Mutating an antibody Fv against a bacterial ESAT-6-like protein

The starting design is an antibody Fv that has no reliably defined position on its target, a bacterial ESAT-6-like protein. Every structure here is computed, and every binding outcome is a prediction from the modelled interface, not a measurement.

Target sequence: MPSSHLPTEDLRRLASELGRAGRVNDEALAGLDRSLAALEVKWSGAAQEAFYRQFQSLRPQMARLGVHLQLVAQQVEALVQRFESVDRS

Starting design: VH: QVQLVQSGAEVKKPGASVKVSCKVSGYTDDIYIIHWVRQAPGKGLEWMGGFVLDFDFPIYAQKFQGRVTMTEDTSTDTAYMELSSLRSEDTAVYYCATSEVIGGQPRGMDPWGRGTLVTVSS VL: QSALTQPPSASGSPGQSVTISCTGTSSDVGGFDYVSWYQQHPGKAPKLMIYEVSKRASGVPDRFSGSKSGNTASLTVSGLQAEDEADYYCSSGGKSLFSPVFGTGTKVTVL

A model of the two together, with the target as the first chain:
């Protein structure tokens, strides 16, 4: 239910959680990159090539998701800051 | 190798709008931010806003909120910055610049466009 | 967000070293490693010299070095050459990765 006051503490926590989710996503992607590089030395053949093509398709989507989470976090922070600058209690 | 080509110089009257273009080429599947930075004569660099290529989500500096719009035409790989309600103090060189996002972190701005001089005079 | 503070000018003779300071706050320079340095010759676009505090951009000679301590970042140009005469700007990101702040600029003169 909307209120006459912006729930700024909850929104700050949401922005923090979105930012953290973006960082976790980026760390996971970095970890996958390292694992696949190491595996490439040890694994070859048609099955490996098919798997790597799938990952190359997936990788940009994961990278974009991480950035998108940070952008939304930034917008939530901006909303809170704008509300607080108007509210001079 | 990323290259940025900006539109040519403009002369505008107070109250008009200007739309500066920045054609982007040579980028990869990595994530890039297009920044717009201006520099008034004899003054320093001023960040106006940024736009992540292929996203629907520009971020504007508070000073320019309500006067600036940043967009992209993906069919021509061209970014645009439009500044409305021009005043004489908006006379400046307007730069586009890129930063690559690696590991969720934007790198420094490299490369820069050559700049577009916008002169606002009566 | 206030601009990062730089001295308005600095100078040195050929072969000497010049160090330029860039002072921010714990919310930008002090709290994060997102400091960059740009060189700008008259009539030209800025050129990235240093990013992430101390990393040199491609093609930048190793006589350009960066560091920071607390809320102050520094650019050192050693072995000063005539071509190093330019304006130098720092910038820093902060918690908001897509909203950098520039420094006030420093004119470096080679005597």
């Amino acid at each position: 239910m909307p209120s006459s006051h912006l729930p700024t503490e909850d929104l700050r926590r949401l922005a923090s959680e979105l930012g953290r989710a973006g960082r976790v996503n980026d760390e996971a992607l970095a970890g996958l990159d390292r694992s696949l590089a190491a595996l490439e030395v040890k694994w070859s053949g048609a099955a490996q090539e098919a798997f790597y093509r799938q990952f190359q398709s997936l990788r940009p989507q994961m990278a974009r998701l991480g950035v998108h989470l940070q952008l939304v976090a930034q917008q939530v922070e901006a909303l809170v800051q704008r509300f607080e600058s108007v509210d001079r209690s | 190798q990323v290259q940025l080509v900006q539109s040519g110089a403009e002369v505008k009257k107070p109250g008009a709008s200007v739309k500066v273009s920045c054609k982007v080429s040579g980028y990869t599947d990595d994530i890039y931010i297009i920044h717009w930075v201006r520099q008034a004569p004899g003054k320093g660099l001023e960040w106006m806003g940024g736009f992540v290529l292929d996203f629907d989500f520009p971020i504007y500096a508070q000073k320019f909120q309500g006067r600036v719009t940043m967009t992209e035409d993906t069919s021509t790989d061209t970014a645009y910055m439009e500044l409305s309600s021009l005043r004489s103090e908006d006379t400046a060189v307007y730069y586009c610049a890129t930063s690559e996002v690696i590991g969720g972190q934007p790198r420094g701005m490299d490369p820069w466009g050559r700049g577009t001089l916008v002169t606002v005079s009566s | 967000q206030s601009a990062l503070t730089q001295p308005p000018s600095a100078s040195g003779s050929p072969g000497q070293s010049v160090t330029i300071s860039c002072t921010g706050t714990s919310s930008d320079v002090g709290g994060f490693d997102y400091v960059s340095w740009y060189q700008q010759h008259p009539g030209k676009a800025p050129k990235l010299m240093i990013y992430e505090v101390s990393k040199r951009a491609s093609g930048v000679p190793d006589r350009f070095s960066g560091s920071k301590s607390g809320n102050t970042a520094s650019l050192t140009v050693s072995g000063l050459q005539a071509e190093d005469e330019a304006d130098y700007y720092c910038s820093s990101g902060g918690k908001s990765l897509f909203s950098p702040v520039f420094g006030t600029g420093t004119k470096v003169t080679v005597l």

The prefixes H: and L: mark the binder's heavy and light chains, and unprefixed residues belong to the target. Numbering is sequential along each chain. Each variant is built on and compared with the baseline, the best design so far.

1. Bearing H:I31→K/L:S96→Q/L:F98→R, the binder is predicted to bind the target less strongly. Two hydrophobic side chains, in CDR-H1 and CDR-L3, become positively charged, and a CDR-L3 serine becomes a longer amide. Neither design can be placed reliably on the target, so contacts cannot explain the decline. The starting design remains the baseline.

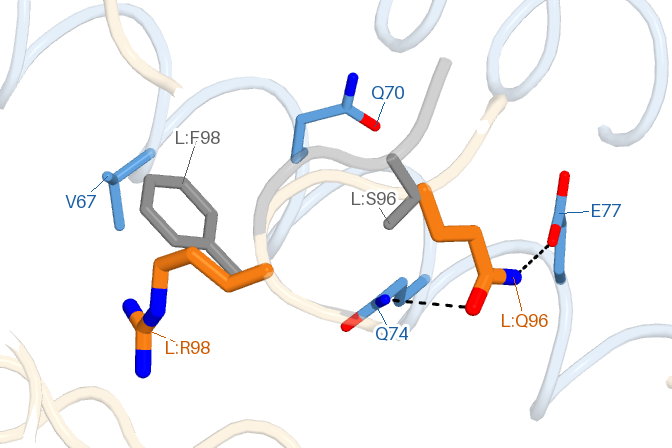
L:F98→R and L:S96→Q near V67, Q70, Q74 and E77, with the old binder laid onto the new pose, old side chains gray, new ones orange and target residues blue. Only one of the repeated predictions is pictured each time, with dashes for its possible hydrogen bonds; only those that persist from model to model count as bonds in the text.

2. The predicted binding verdict for H:G103→Y/L:S96→N is a large improvement. The Fv now settles on a helical surface of the target. In CDR-H3, where glycine offered no side chain, H:Y103 lies against L29, A30 and D33 and hydrogen-bonds to D33. Tyrosine plausibly suits this mixed patch, with a ring for the nonpolar residues and a hydroxyl for the carboxylate. In CDR-L3, L:N96 rests against Q74. The two contributions are not separated, and both mutations enter the baseline.

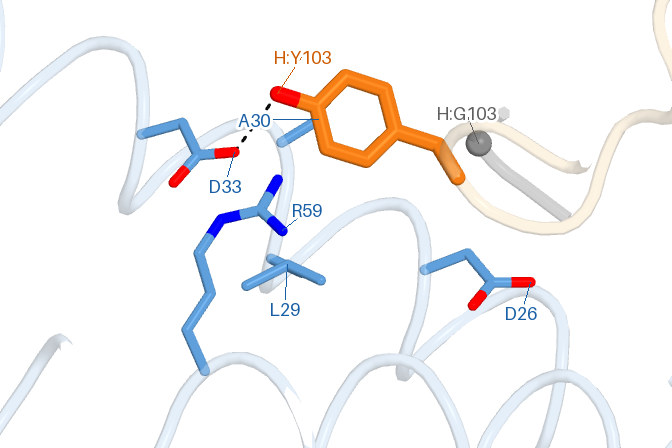
H:G103→Y beside target D26, L29, A30, D33 and R59.

3. Under H:F57→W/H:I59→N, interaction with the target is expected to be essentially unaffected. In CDR-H2, H:W57 covers H68, L71, V72 and Q75 just as phenylalanine does, so the larger ring finds no new partner. H:N59 only grazes Q74, which isoleucine leans on, while H:D29 gains contact with P60. The baseline stays.

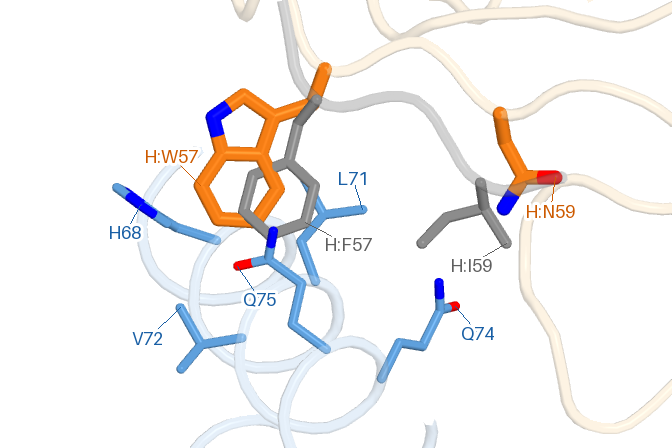
H:F57→W and H:I59→N with target H68, L71, V72, Q74 and Q75.

4. H:L53→P/H:F57→H/H:V101→Y leaves the Fv a weaker predicted binder. H:H57 keeps L71 and Q75 and hydrogen-bonds to the latter, but gives up H68 and V72. H:P53 loses a faint contact with R64, and H:Y101 in CDR-H3, like valine, only skims V67. The H:I59 contact with Q74 and the L:K95 salt bridge to E77 also go, although L:F98 gains Q70. Reduced hydrophobic coverage may contribute to the decline, and none of the mutations is kept.

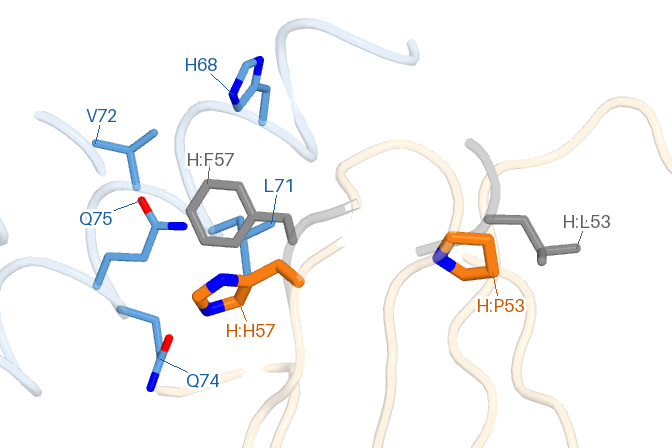
H:F57→H and H:L53→P, shown with target H68, L71, V72, Q74 and Q75.

5. For H:P58→F/H:I59→V/H:G104→P, the predicted strength of binding shrinks sharply. The Fv no longer has a dependable placement. In the baseline, H:P58 brushes Q75, H:I59 rests on Q74, and the H:G104 backbone hydrogen-bonds to Q70. Proline restricts the backbone and lacks an amide hydrogen, so it may disrupt that part of CDR-H3, though removing a proline from CDR-H2 could also matter. The variant is dropped.

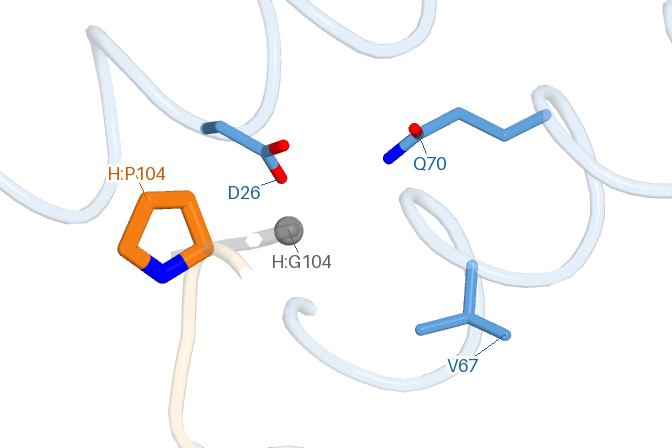
H:G104→P near target D26, V67 and Q70.

6. The variant under evaluation is L:L97→V/L:F98→W, and it is predicted to bind about as tightly as the baseline. L:W98 spreads across V67, Q70 and L71, where phenylalanine meets only L71. However, L:V97 loses leucine's light touch on Q70 and Q74, L:N96 leaves Q74, H:F57 leaves H68, and the L:K95 salt bridge opens. Gains and losses seem to cancel, and the baseline stands.

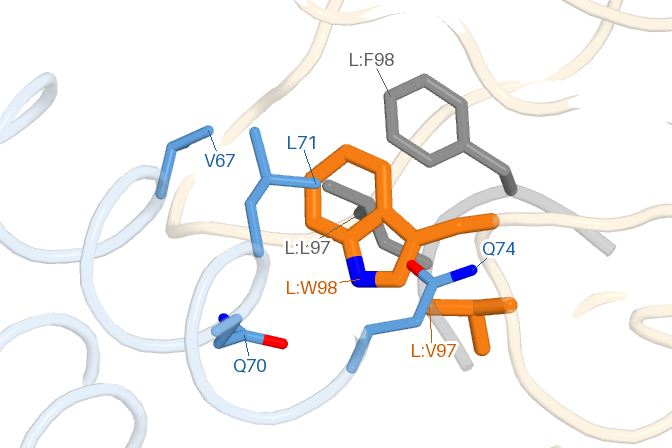
L:F98→W and L:L97→V with target V67, Q70, L71 and Q74.

7. Bearing H:V52→A/L:N96→Y, the binder holds the target with roughly unchanged predicted strength. Trimming H:V52 in CDR-H2 leaves only a marginal contact with L71. L:Y96 extends beyond Q74 to A73 and E77, and the L:F98 backbone gains a hydrogen bond to Q74, while the L:K95 salt bridge is lost. Broader light-chain contact may offset the thinner packing at L71. Neither mutation is carried forward.

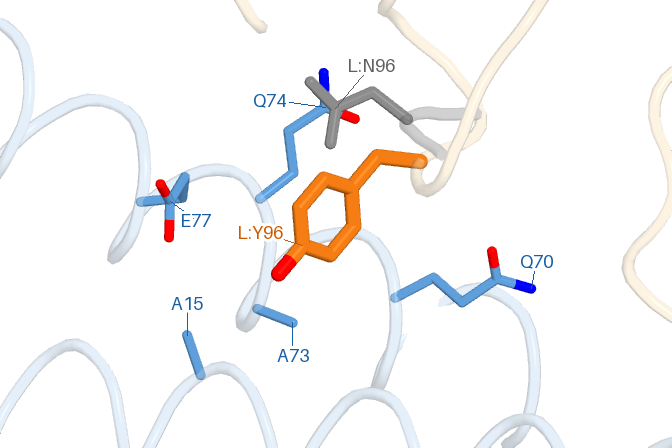
L:N96→Y beside target A15, Q70, A73, Q74 and E77.

8. The computed binding verdict for L:G30→R/L:N96→S is about steady. L:S96 stays against Q74 and hydrogen-bonds to it, L:S99 also bonds to Q74, and L:F98 reaches Q70. In CDR-L1, where glycine makes no lasting contact, L:R30 brings a potentially repulsive positive charge near R23. H:I59 loses Q74, and L:K95 loses its bridge to E77. The baseline is retained. Since restoring the starting serine is tolerated here, H:Y103 is the likelier source of the gain in variant 2.

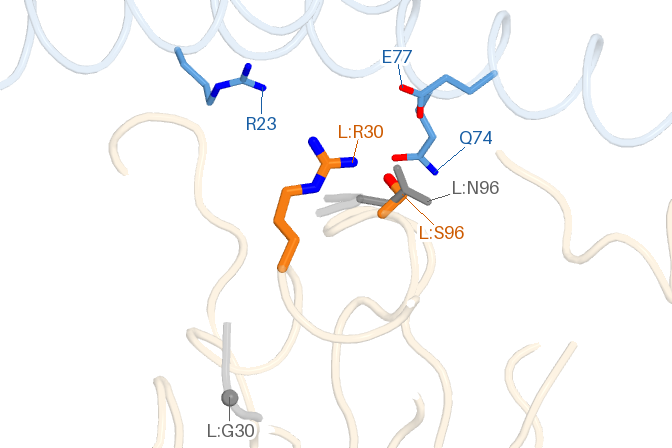
L:N96→S and L:G30→R with target R23, Q74 and E77.

9. Under H:F55→W/L:N96→H, the modelled interaction with the target is largely unaffected. In CDR-H2, H:W55 lies across R64, V67, H68 and L71, as phenylalanine does, suggesting that the smaller ring is already sufficient. L:H96 keeps Q74 and adds packing and a hydrogen bond with E77, and the L:F98 backbone bonds to Q74. These extra contacts bring no clear net benefit, so the baseline stays.

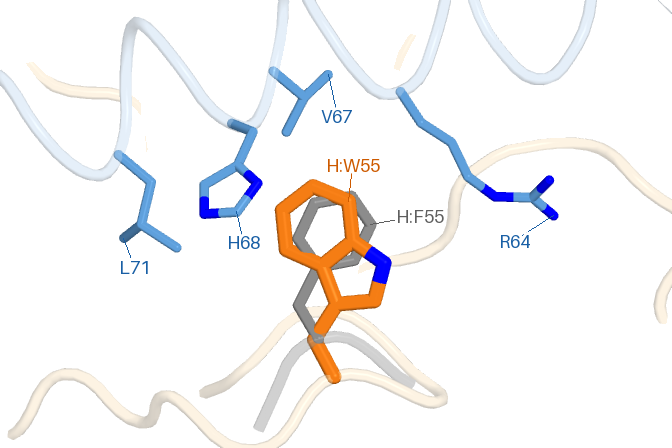
H:F55→W against target R64, V67, H68 and L71.

10. H:V52→L/H:G104→P leaves the Fv a far weaker binder in the prediction. Its position on the target becomes uncertain, whereas the baseline has H:V52 against L71 and the H:G104 backbone bonded to Q70. Leucine might crowd L71, but the proline shared with variant 5 is the stronger suspect, although neither variant tests it alone. Both mutations are discarded.

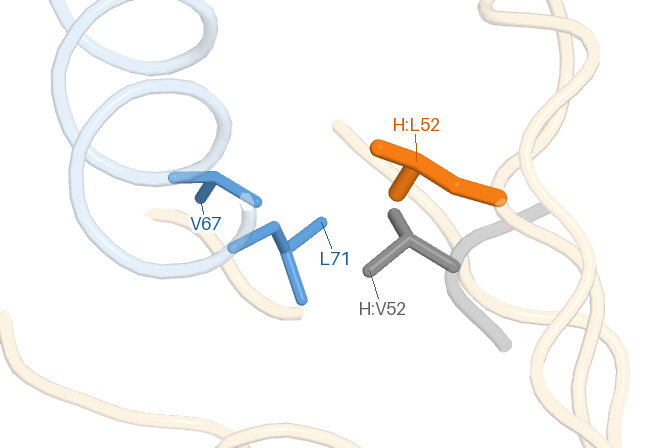
H:V52→L near target V67 and L71.

11. For L:N96→G/L:S99→T, the predicted strength of binding grows. Neither new residue keeps a regular target contact, whereas L:N96 rests on Q74 and L:S99 grazes it. Neighbouring L:L97 now sits firmly against Q74, but H:F57 loses H68, H:I59 loses Q74, and the L:K95 salt bridge disappears. The contacts do not readily explain the gain, though glycine may let CDR-L3 adopt a more comfortable shape. This variant becomes the baseline.

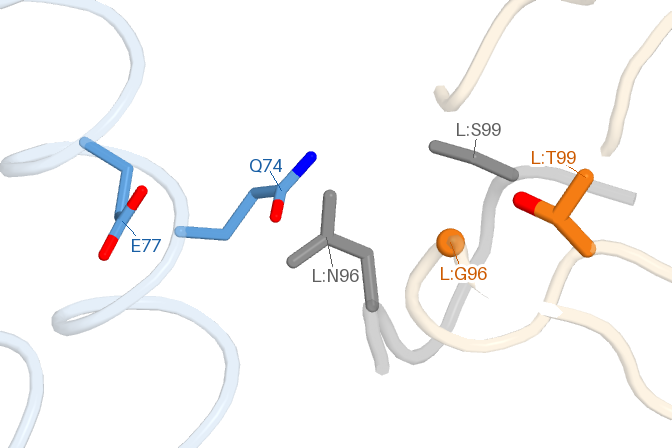
L:N96→G and L:S99→T with target Q74 and E77.

12. The variant evaluated is H:D54→W/H:V101→L/H:Y103→H, and it is predicted to bind far more loosely than the baseline. No trustworthy binding arrangement emerges. In the baseline, H:D54 and H:V101 only brush R64 and V67 respectively, while H:Y103 engages L29, A30 and D33. Histidine may be too short to reproduce tyrosine's packing and hydrogen bond, but added bulk at the other two sites could contribute. Nothing is kept.

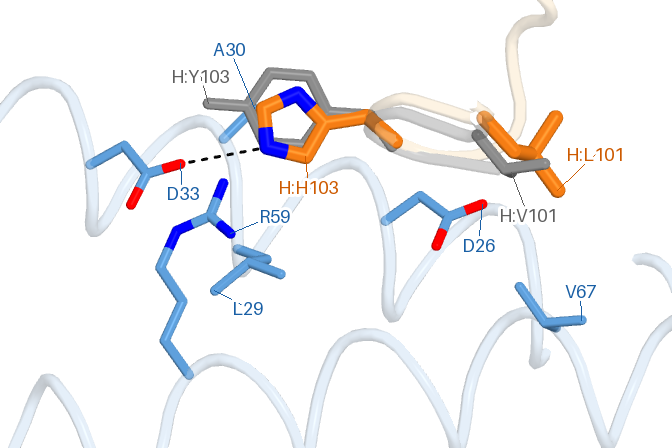
H:Y103→H and H:V101→L with target D26, L29, A30, D33, R59 and V67.

13. Bearing H:Y103→S/L:F98→L, the binder is expected to bind much less strongly. H:S103 merely grazes D26, abandoning L29, A30 and the hydrogen bond to D33. L:L98 trades packing against V67 and L71 for a backbone hydrogen bond to Q74, and L:L97 slips off Q74. New contacts from H:V52 to V67 and from H:F57 to H68 and V72 apparently cannot make up for the two missing rings. The baseline holds.

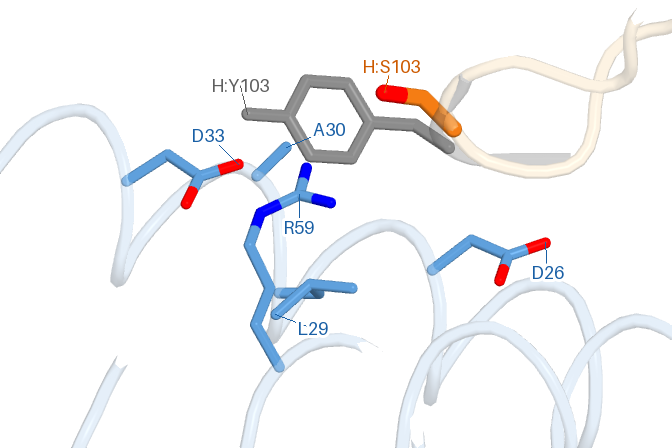
H:Y103→S beside target D26, L29, A30, D33 and R59.

14. The predicted binding verdict for H:G104→K/L:L97→F is much worse. The Fv cannot be located on the target with confidence. In the baseline, H:G104 lightly touches D26 and Q70, and L:L97 fits against Q70, L71 and Q74. Lysine might seem a good partner for acidic D26, but the loop may need glycine's small size or flexibility. Phenylalanine could also crowd the leucine's site. The variant is set aside.

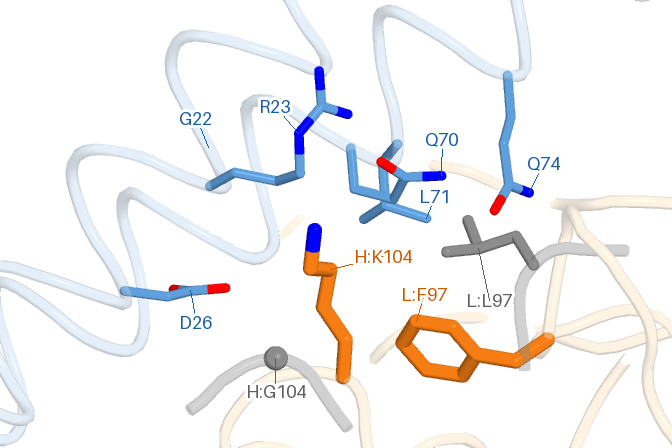
L:L97→F and H:G104→K with target G22, R23, D26, Q70, L71 and Q74.

15. Under H:F55→E/H:V101→I, interaction with the target is predicted to be disfavoured. H:E55 forms a salt bridge with R64 but surrenders the ring's packing across R64, V67, H68 and L71. H:I101 meets V67 more fully than valine does, while L:F98 loses V67 and L:L97 swaps its packing at Q74 for a backbone hydrogen bond. A charge pair seems a poor exchange for broad nonpolar contact here. The baseline is unchanged.

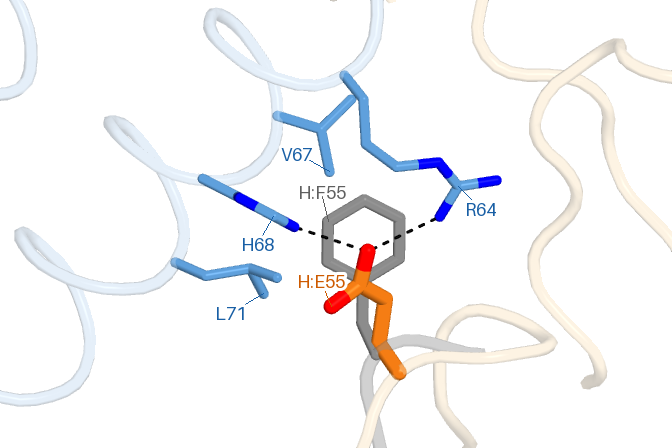
H:F55→E with target R64, V67, H68 and L71.

16. H:Y103→V/L:L97→G leaves the Fv a much weaker predicted binder. It has no well-defined seat on the target. Valine lacks the reach and hydroxyl that H:Y103 brings to L29, A30 and D33, and glycine removes the side chain that L:L97 lays against Q70, L71 and Q74. Either loss could be responsible, and neither mutation is retained.

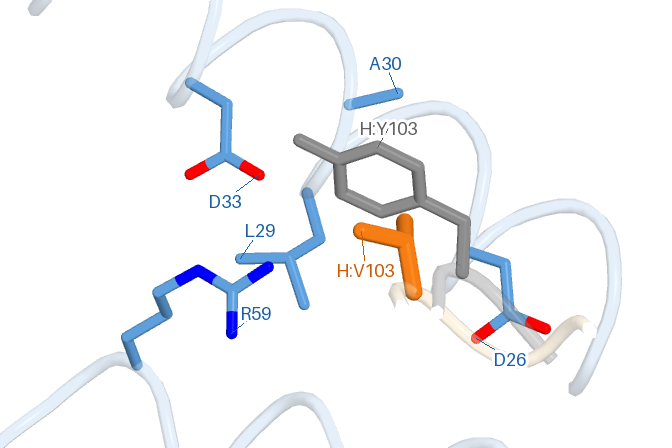
H:Y103→V near target D26, L29, A30, D33 and R59.

17. For H:D54→P/L:F98→Y/L:T99→S, the computed strength of binding grows. Where phenylalanine meets V67 and L71, L:Y98 covers Q70, L71 and Q74, and its backbone hydrogen-bonds to Q74. The restored L:S99 bonds to Q74, which threonine does not, and L:L97 exchanges its packing for another backbone bond to that glutamine. H:P54, like aspartate, only brushes R64, while H:F57 gains V72 and H:V101 settles against V67. The bonding around Q74 is a plausible cause, but no single mutation can be credited. All three are kept.

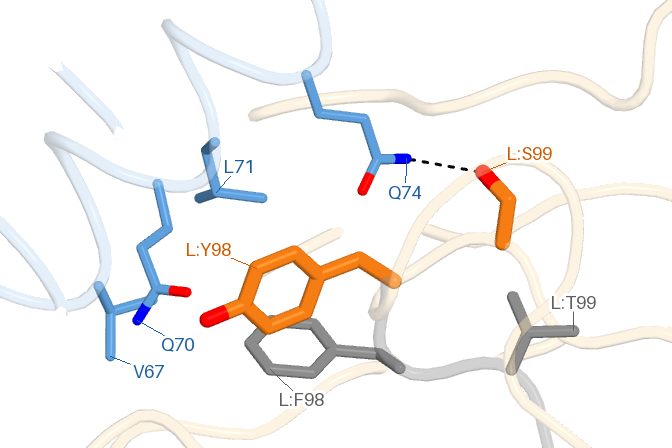
L:F98→Y and L:T99→S with target V67, Q70, L71 and Q74.

Variant 17 is the best design overall, with a confidently modelled interface and far better predicted binding than the start. Its net mutations are H:D54→P/H:G103→Y/L:S96→G/L:F98→Y.

Final design: VH: QVQLVQSGAEVKKPGASVKVSCKVSGYTDDIYIIHWVRQAPGKGLEWMGGFVLPFDFPIYAQKFQGRVTMTEDTSTDTAYMELSSLRSEDTAVYYCATSEVIYGQPRGMDPWGRGTLVTVSS VL: QSALTQPPSASGSPGQSVTISCTGTSSDVGGFDYVSWYQQHPGKAPKLMIYEVSKRASGVPDRFSGSKSGNTASLTVSGLQAEDEADYYCSSGGKGLYSPVFGTGTKVTVL

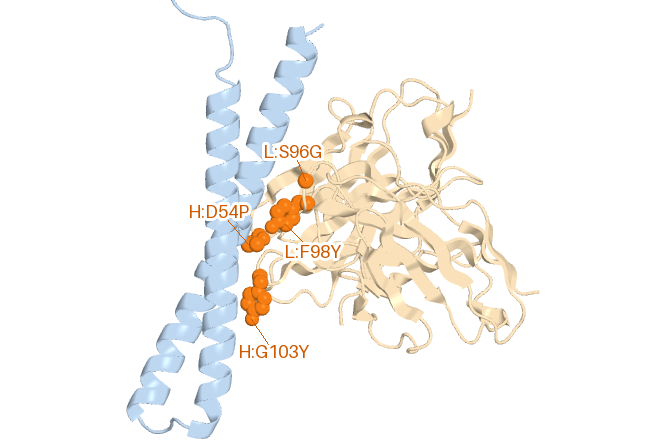
The whole final complex, with the target pale blue, the binder pale orange and side chains that differ from the start as orange spheres.

The predictions favour a binder that engages three parts of this helical surface. At L29, A30 and D33, they favour H:Y103, which combines ring packing with a hydrogen bond. Every variant replacing it fares far worse, though each carries other mutations too.

Along the stretch from A63 to Q75, they favour hydrophobic cover centred on V67 and L71, supplied by aliphatic H:I31, H:V52 and H:V101 and aromatic H:F55, H:F57 and L:Y98. Variants with tryptophan at these aromatic positions show no clear gain.

At Q74, the best design offers hydrogen bonds from L:S99 and the backbones of L:L97 and L:Y98. The adjacent position, L:G96, appears to need no contacting side chain, and the salt bridge from L:K95 to E77 seems dispensable.

Although the mutations always come in combination, the predictions argue against removing H:Y103, replacing H:G104 with proline or lysine, and trading the rings of H:F55 or H:F57 for charged or more polar side chains, even when a salt bridge or hydrogen bond forms in return.